Q: The target is a ParB/Sulfiredoxin domain-containing protein from Streptosporangiaceae.

Target sequence: MNRGGGWVNADATAALGGQDHARAAEVEWFQMLAWRWNVSQAKQITAGRTPNGVITTAEWRGMLRMVVIDEIHAESVDLSEPLIAVPVPSGGPLIIDGWHRLHKALSSETETLRAHLLSVDEELTCRMFGGEKGHGWR

Starting nanobody, numbered sequentially: QVQLQESGGGLVQAGGSLRLSCAASAAISEFYAMGWYRQAPGKERAAAAAAAGDIITLAADSVKGRFTISRDNAKNTVYLQMNSLKPEDTAVYYCAASEFSGAEPKYWGQGTQVTVSS

Computed backbone of the complex, before any changes:
């Protein structure tokens, strides 16, 4: 069973290896198909920034049905915390952090959420695999 | 359960176009993302293009702007339109389907050869 969004997958953390044990060795990530982004790193990059984008929540209803949502977690998220999104070839920007916030926002008919929109260079920096960075399976 | 069958590969000159098709044996749920992967000689299989829902497409940097993925749900078919082909696009192309957050595709086609001559 896949848990989507920005939550750390224990199997994926083990596959990444090399994590500093003193830090509890967990990296938050988001994956869609053969692309994966380091959400922990994206949060570091955007720390202290003013959000530079707005996401219209209804546009993402279709995609949300493809993300596994922890309903209990979704009830507790803070809608004031900006989403994080990356540029993609079309249909973007793609949300890589805040899918549970999007779920809660749609359930409460909140029309927009603030977001940090990463630049092309920042997306590539956070990309763990996908495209020219290969795929993440055997 | 679900079988994927690619077609449309072949030999084409550089600058040319091909349209690959991938027919599924049963309706693919909207909860699956469809993608095209390719394996060039001496290289690992890599994702070329993928679509999630009808909204988001992903593509390798080397093919964006040239390859377009599209879907016909009534025919259980996904397409890859490949334009401005280059010799480095030579590869076996595989259609695949994954659950949205799955790392490895759940269903694979048998592959279709695309060869681009200079």
């Amino acid at each position: 069973m896949n848990r989507g969004g920005g939550w750390v997958n224990a199997d994926a953390t083990a596959a990444l290896g090399g994590q500093d044990h003193a830090r509890a060795a967990e990296v938050e990530w988001f994956q869609m198909l053969a692309w994966r982004w380091n959400v922990s790193q994206a949060k570091q990059i955007t720390a202290g920034r003013t959000p530079n984008g707005v996401i219209t929540t209804a546009e993402w209803r279709g995609m949300l049905r493809m993300v596994v949502i922890d309903e209990i977690h979704a009830e507790s998220v803070d809608l004031s915390e900006p989403l994080i999104a990356v540029p993609v070839p079309s249909g973007g920007p793609l949300i890589i952090d805040g899918w549970h916030r999007l779920h809660k926002a749609l359930s409460s008919e909140t029309e927009t959420l603030r977001a940090h929109l990463l630049s092309v260079d920042e997306e590539l920096t956070c990309r763990m695999f996908g495209g020219e960075k290969g795929h993440g399976w055997r | 359960q679900v079988q994927l069958q690619e077609s449309g590969g072949g030999l084409v000159q550089a600058g040319g176009s091909l349209r690959l098709s991938c027919a599924a044996s049963a309706a693919i749920s909207e909860f699956y993302a469809m993608g095209w992967y390719r394996q060039a000689p001496g290289k690992e299989r890599a994702a070329a293009a993928a679509a999630a829902g009808d909204i988001i497409t992903l593509a390798a940097d080397s093919v964006k702007g040239r390859f377009t993925i599209s879907r016909d749900n009534a025919k259980n078919t996904v397409y890859l339109q490949m334009n401005s082909l280059k010799p480095e696009d030579t590869a076996v192309y595989y259609c695949a389907a994954s659950e949205f957050s799955g790392a490895e595709p759940k269903y694979w086609g048998q592959g279709t050869q695309v060869t681009v001559s200079s």

A: All structures and outcomes here are model predictions, not experimental results.

Q: Do G53→W and T57→Q, together in the binder's CDR2, make the association less stable?

A: No, predicted stability is about the same, so neither edit is kept. W53 rests against target G62 and M66, where glycine only grazed M66. Q57 keeps the backbone hydrogen bond to target S90 but loses threonine's additional one. The binder shifts and gives up some contact with target W137, so gains and losses may cancel.

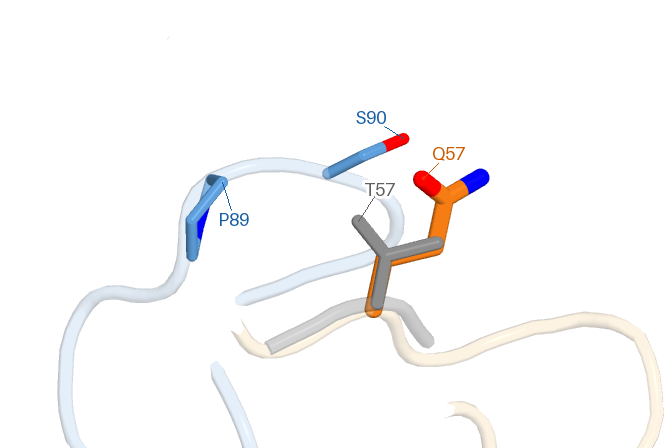
T57→Q beside target P89 and S90, with the old side chain gray, the new one orange and target residues blue. Throughout, dashed lines are the polar contacts of just the one model drawn; a bond that most other predictions lack is treated as absent in the text.

Q: What is the verdict on T57→V alone?

A: Detrimental, by prediction. Valine has threonine's shape without its hydroxyl. It still touches target S90, but the hydrogen bonds disappear and the binder shifts, suggesting that polar pairing helps position this loop.

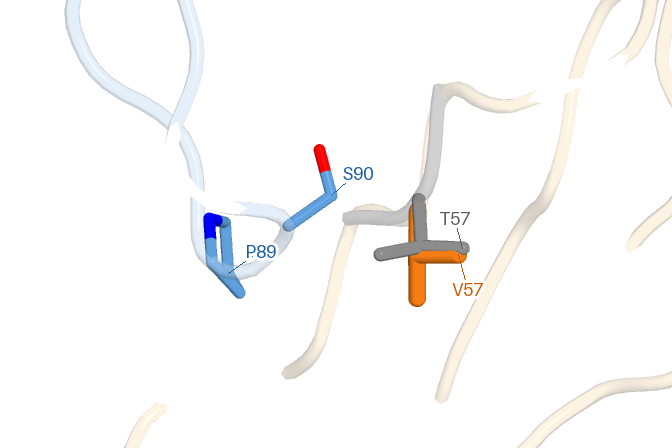
T57→V beside target P89 and S90.

Q: Tell me whether L58→K, also in CDR2, affects binding.

A: It seems to: predicted binding weakens greatly, and no reliable binding arrangement emerges. Leucine lies against target M32, W35 and V88, a greasy patch that would probably compensate poorly for burying lysine's charge.

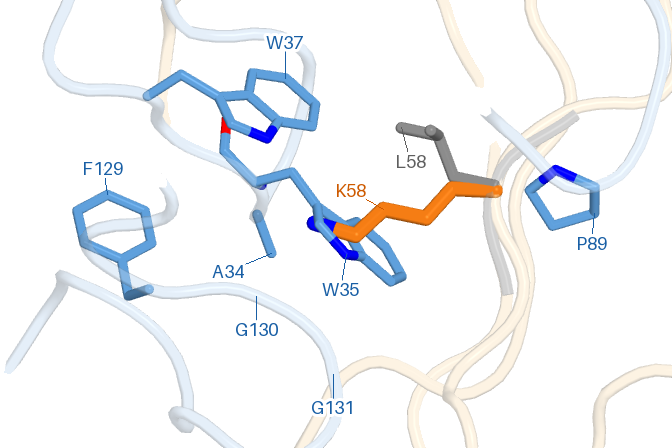
L58→K, overlaid on the earlier design's pose, near target W35, W37 and P89.

Q: Do I56→L and L58→F together destabilize the complex?

A: Yes, it is predicted to be much less stable, with no dependable placement of the binder. I56 normally nestles among target M32, W60, M63, V88, G91 and L94. Both replacements are hydrophobic, so shape may be the problem, though neither can be blamed separately.

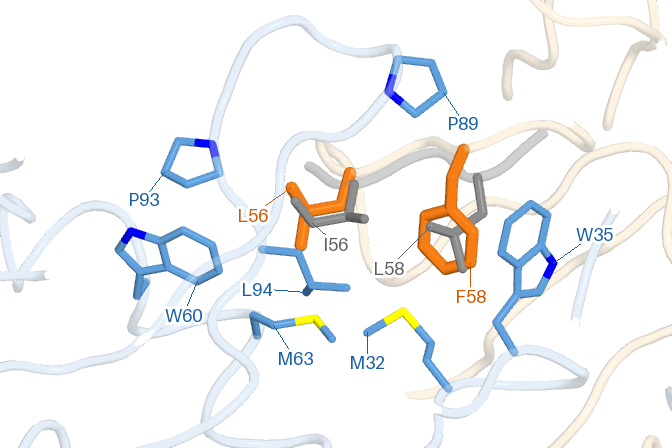
I56→L and L58→F among target M32, W35, W60, M63 and L94.

Q: And the verdict on K106→D in CDR3?

A: Beneficial in the prediction, and this mutant becomes the best design so far. Neither lysine nor aspartate contacts the target steadily. The binder shifts and its A52 gains contact with target L33, but the contacts don't really explain the improvement.

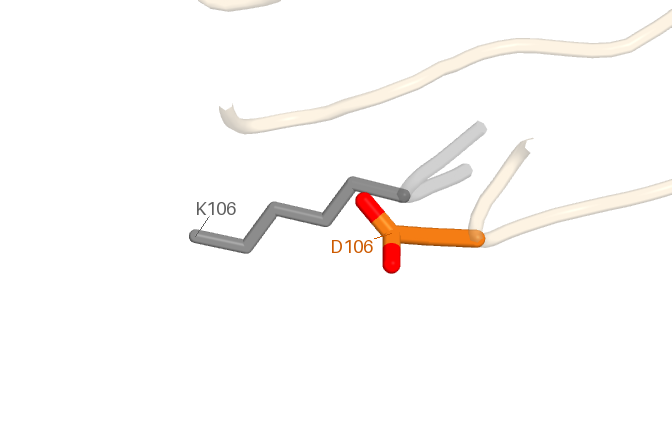
K106→D, with no target residue close enough to draw.

Q: With D106 in place, does L58→P affect binding?

A: It seems to: modelled binding is far weaker, and the binder's position becomes uncertain. Leucine here covers target M32, L33, W35 and V88. Proline likely cannot reach across that surface, and it constrains the backbone.

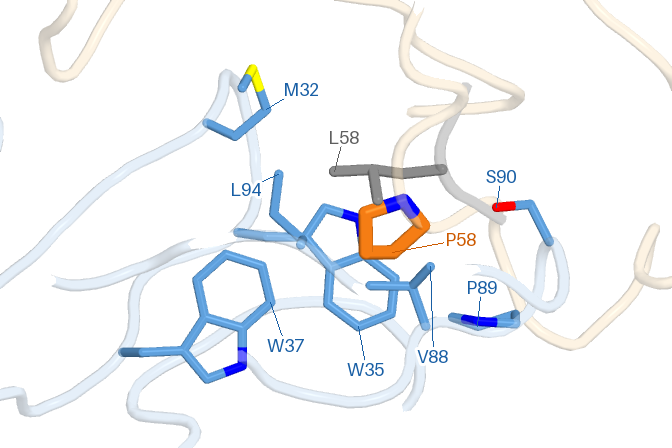
L58→P near target M32, W35 and V88.

Q: Does I56→V make the association less stable?

A: Yes, predicted stability falls. Valine keeps target M32 and L94 but trades M63 for V88. Being one carbon shorter, it probably fills the hydrophobic pocket less well.

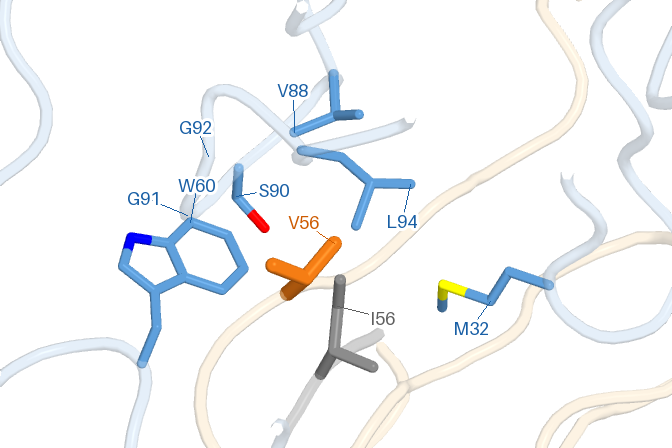
I56→V near target M32, W60, V88 and L94.

Q: What is the verdict on A50→R in CDR2 with E104→M in CDR3?

A: Strongly detrimental, as computed, with no convincing complex. A50 sits against target L33, and E104 against target W137. Arginine may be too large and charged for alanine's spot, but the two effects cannot be separated.

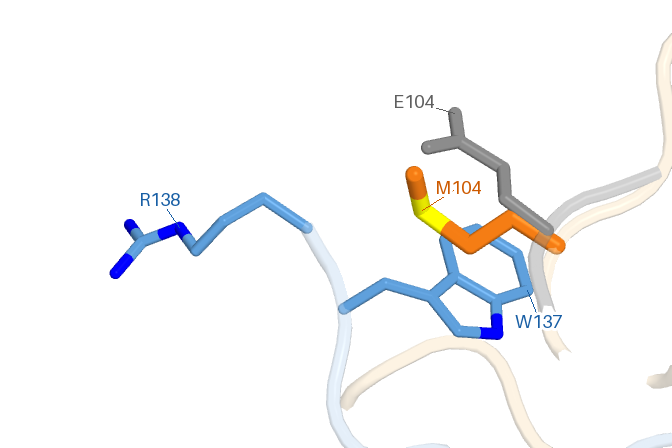
E104→M, overlaid on the earlier design's pose, near target W137 and R138.

Q: Tell me whether A50→S with A51→S changes binding.

A: It seems to: predicted binding weakens sharply, and the binder finds no clear resting place. A50 contacts target L33, while A51 only brushes it. The added hydroxyls may suit that nonpolar neighbor poorly, or disturb CDR2 itself.

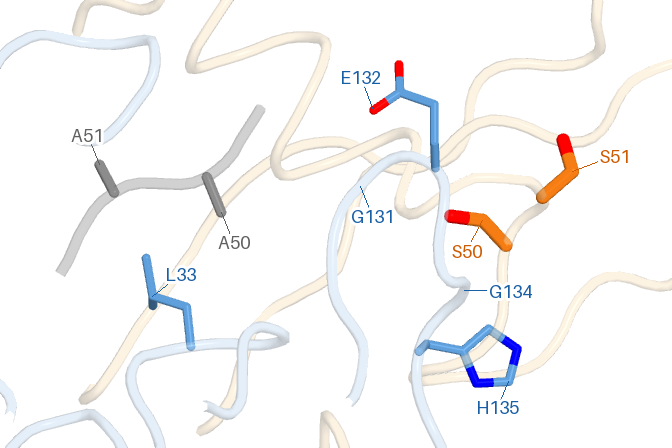
A50→S and A51→S, overlaid on the earlier design's pose, near target L33, E132 and H135.

Q: Does T57→Y destabilize the association?

A: Yes, severely in the prediction, leaving no trustworthy arrangement. In the best design so far, threonine only skims target S90, so lost contact explains little. The aromatic ring may be too bulky here.

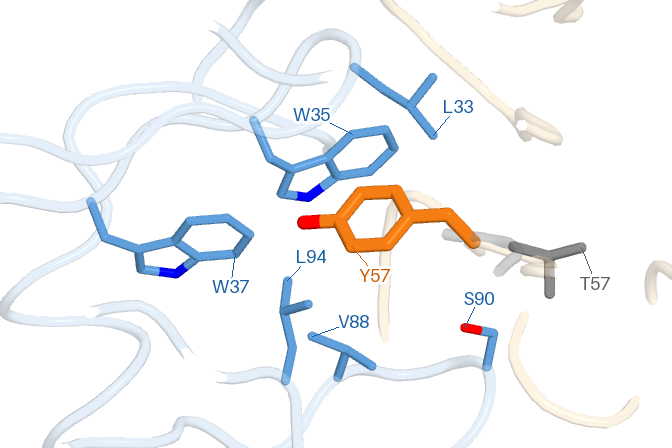
T57→Y, overlaid on the earlier design's pose, near target W35, V88 and S90.

Q: What is the verdict on A33→S in CDR1 with I55→R in CDR2?

A: Highly beneficial, by prediction, and both edits join D106 in the best design so far. I55 lay against target G62 and M63. R55 forms a salt bridge with target E59, hydrogen-bonds to the backbones of E59 and G91, and packs against W60 and M63. Arginine suits such a site, with a nonpolar stem for packing and a charged tip for the acid and backbone oxygens.

Binder S33 also meets target L33 more fully than alanine did, and binder D54 gains target G62, although binder A50 and L58 lose L33. The arginine's bonds are a plausible explanation, but no mutant isolates either edit.

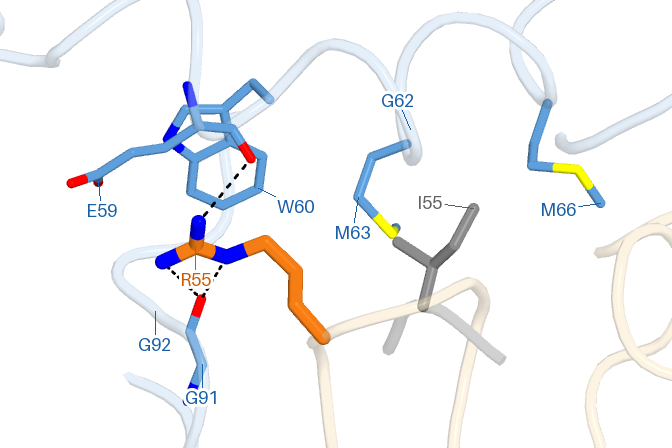
I55→R near target E59, W60, M63 and G91.

Q: Does A52→L in CDR2 affect binding?

A: It seems to: predicted binding becomes much weaker. Alanine touches target W7 and M32. Leucine keeps M32 and swaps W7 for L33, while binder I56 and L58 both lose M32, and binder D54 loses target G62. The larger side chain apparently props its neighbors away from the surface.

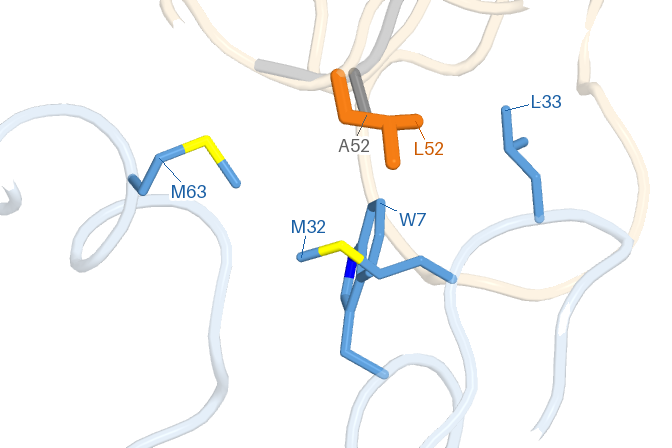
A52→L among target W7, M32, L33 and M63.

Q: Do F31→Y in CDR1 and L58→A make the complex less stable?

A: Yes, far less stable by prediction, and its geometry is unresolved. F31 hardly reaches target M66, whereas L58 covers target M32, W35 and V88. Losing leucine's packing is the likelier cause, though the tyrosine could contribute.

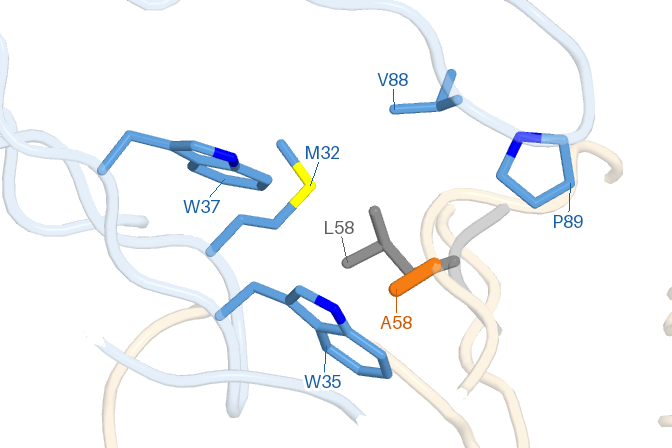
L58→A, overlaid on the earlier design's pose, near target M32, W35 and V88.

Q: And the verdict on I56→Q?

A: Strongly detrimental in the model. Glutamine hydrogen-bonds to the backbones of target G91 and P93, and CDR3 gains backbone bonds elsewhere. However, position 56 loses target M32 and M63, and binder R55 also loses M63. The new polar bonds seem unable to replace well-fitted hydrophobic packing.

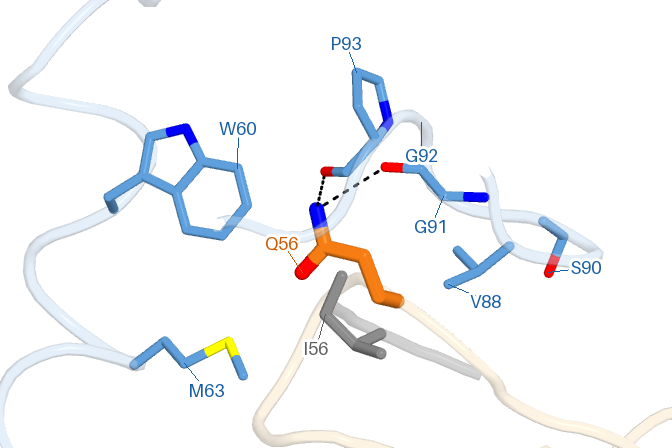
I56→Q near target W60, M63, G91 and P93.

Q: Tell me whether D54→N in CDR2 affects binding.

A: It seems to: predicted binding drops steeply, with no credible placement of the binder. Aspartate simply rests against target G62, without a salt bridge to the target. That contact doesn't explain why removing its charge matters so much.

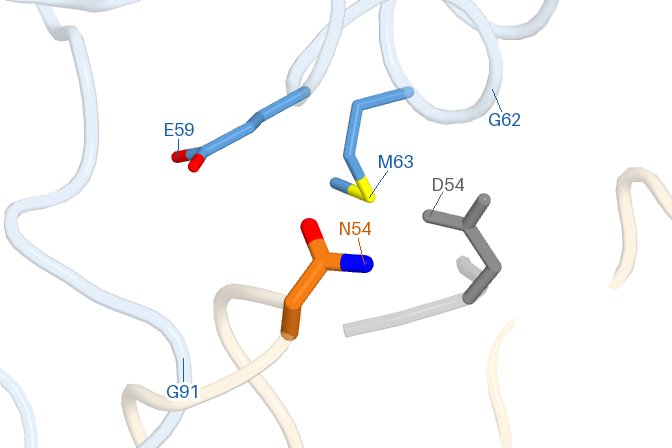
D54→N, overlaid on the earlier design's pose, near target E59, G62 and M63.

Q: Does P105→Y in CDR3 make the association less stable?

A: No, it is predicted to become more stable, and the edit is kept. Proline lay against target W137, while tyrosine lies against target L33, a nonpolar partner for its ring. Binder E104 also leaves W137.

In the framework, binder R38 gains a salt bridge to target E132, and binder A60 packs against that residue. Binder D61 exchanges a backbone hydrogen bond with E132 for one with target G131, escaping E132's like charge. The benefit may come partly from this rearrangement.

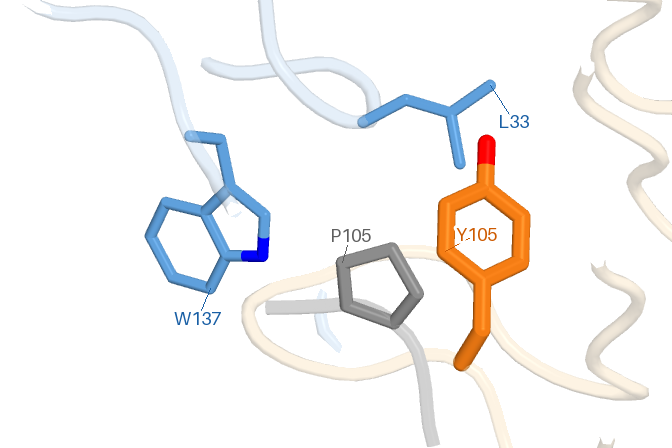
P105→Y near target L33 and W137.

Q: Which design is best overall?

A: The one carrying A33→S, I55→R, P105→Y and K106→D. It is predicted to bind far better than the start, with a confidently modelled interface.

Final sequence: QVQLQESGGGLVQAGGSLRLSCAASAAISEFYSMGWYRQAPGKERAAAAAAAGDRITLAADSVKGRFTISRDNAKNTVYLQMNSLKPEDTAVYYCAASEFSGAEYDYWGQGTQVTVSS

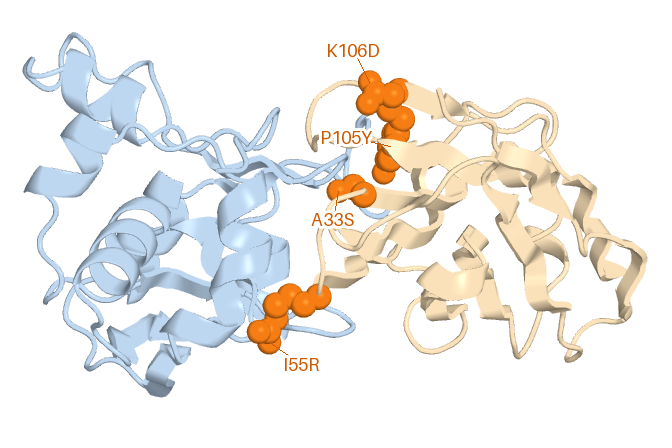
The final complex, with the target pale blue, the binder pale orange and side chains that differ from the start as orange spheres.

Q: What does this target want from a binder?

A: The predictions favor a closely fitted hydrophobic center in CDR2: isoleucine at binder 56 for the pocket around target M32, W60, M63 and L94, and leucine at 58 against target M32, W35 and V88. Beside it, they favor a small alanine at binder 52, aspartate at 54 and threonine at 57 to hydrogen-bond with target S90. Arginine at binder 55, pairing with target E59, is favored together with serine at 33.

In CDR3, they favor tyrosine at 105 against target L33 and, for unclear reasons, aspartate at 106. Framework salt bridges complete the modelled interface, joining binder R38, E44 and D61 to target E132, R138 and R127, respectively.

They disfavor shortening binder 56 or making it polar, charge or proline at 58, extra bulk at 52, valine or tyrosine at 57, and asparagine at 54. Replacing alanine at 50 also looks risky, though that evidence comes only from paired edits.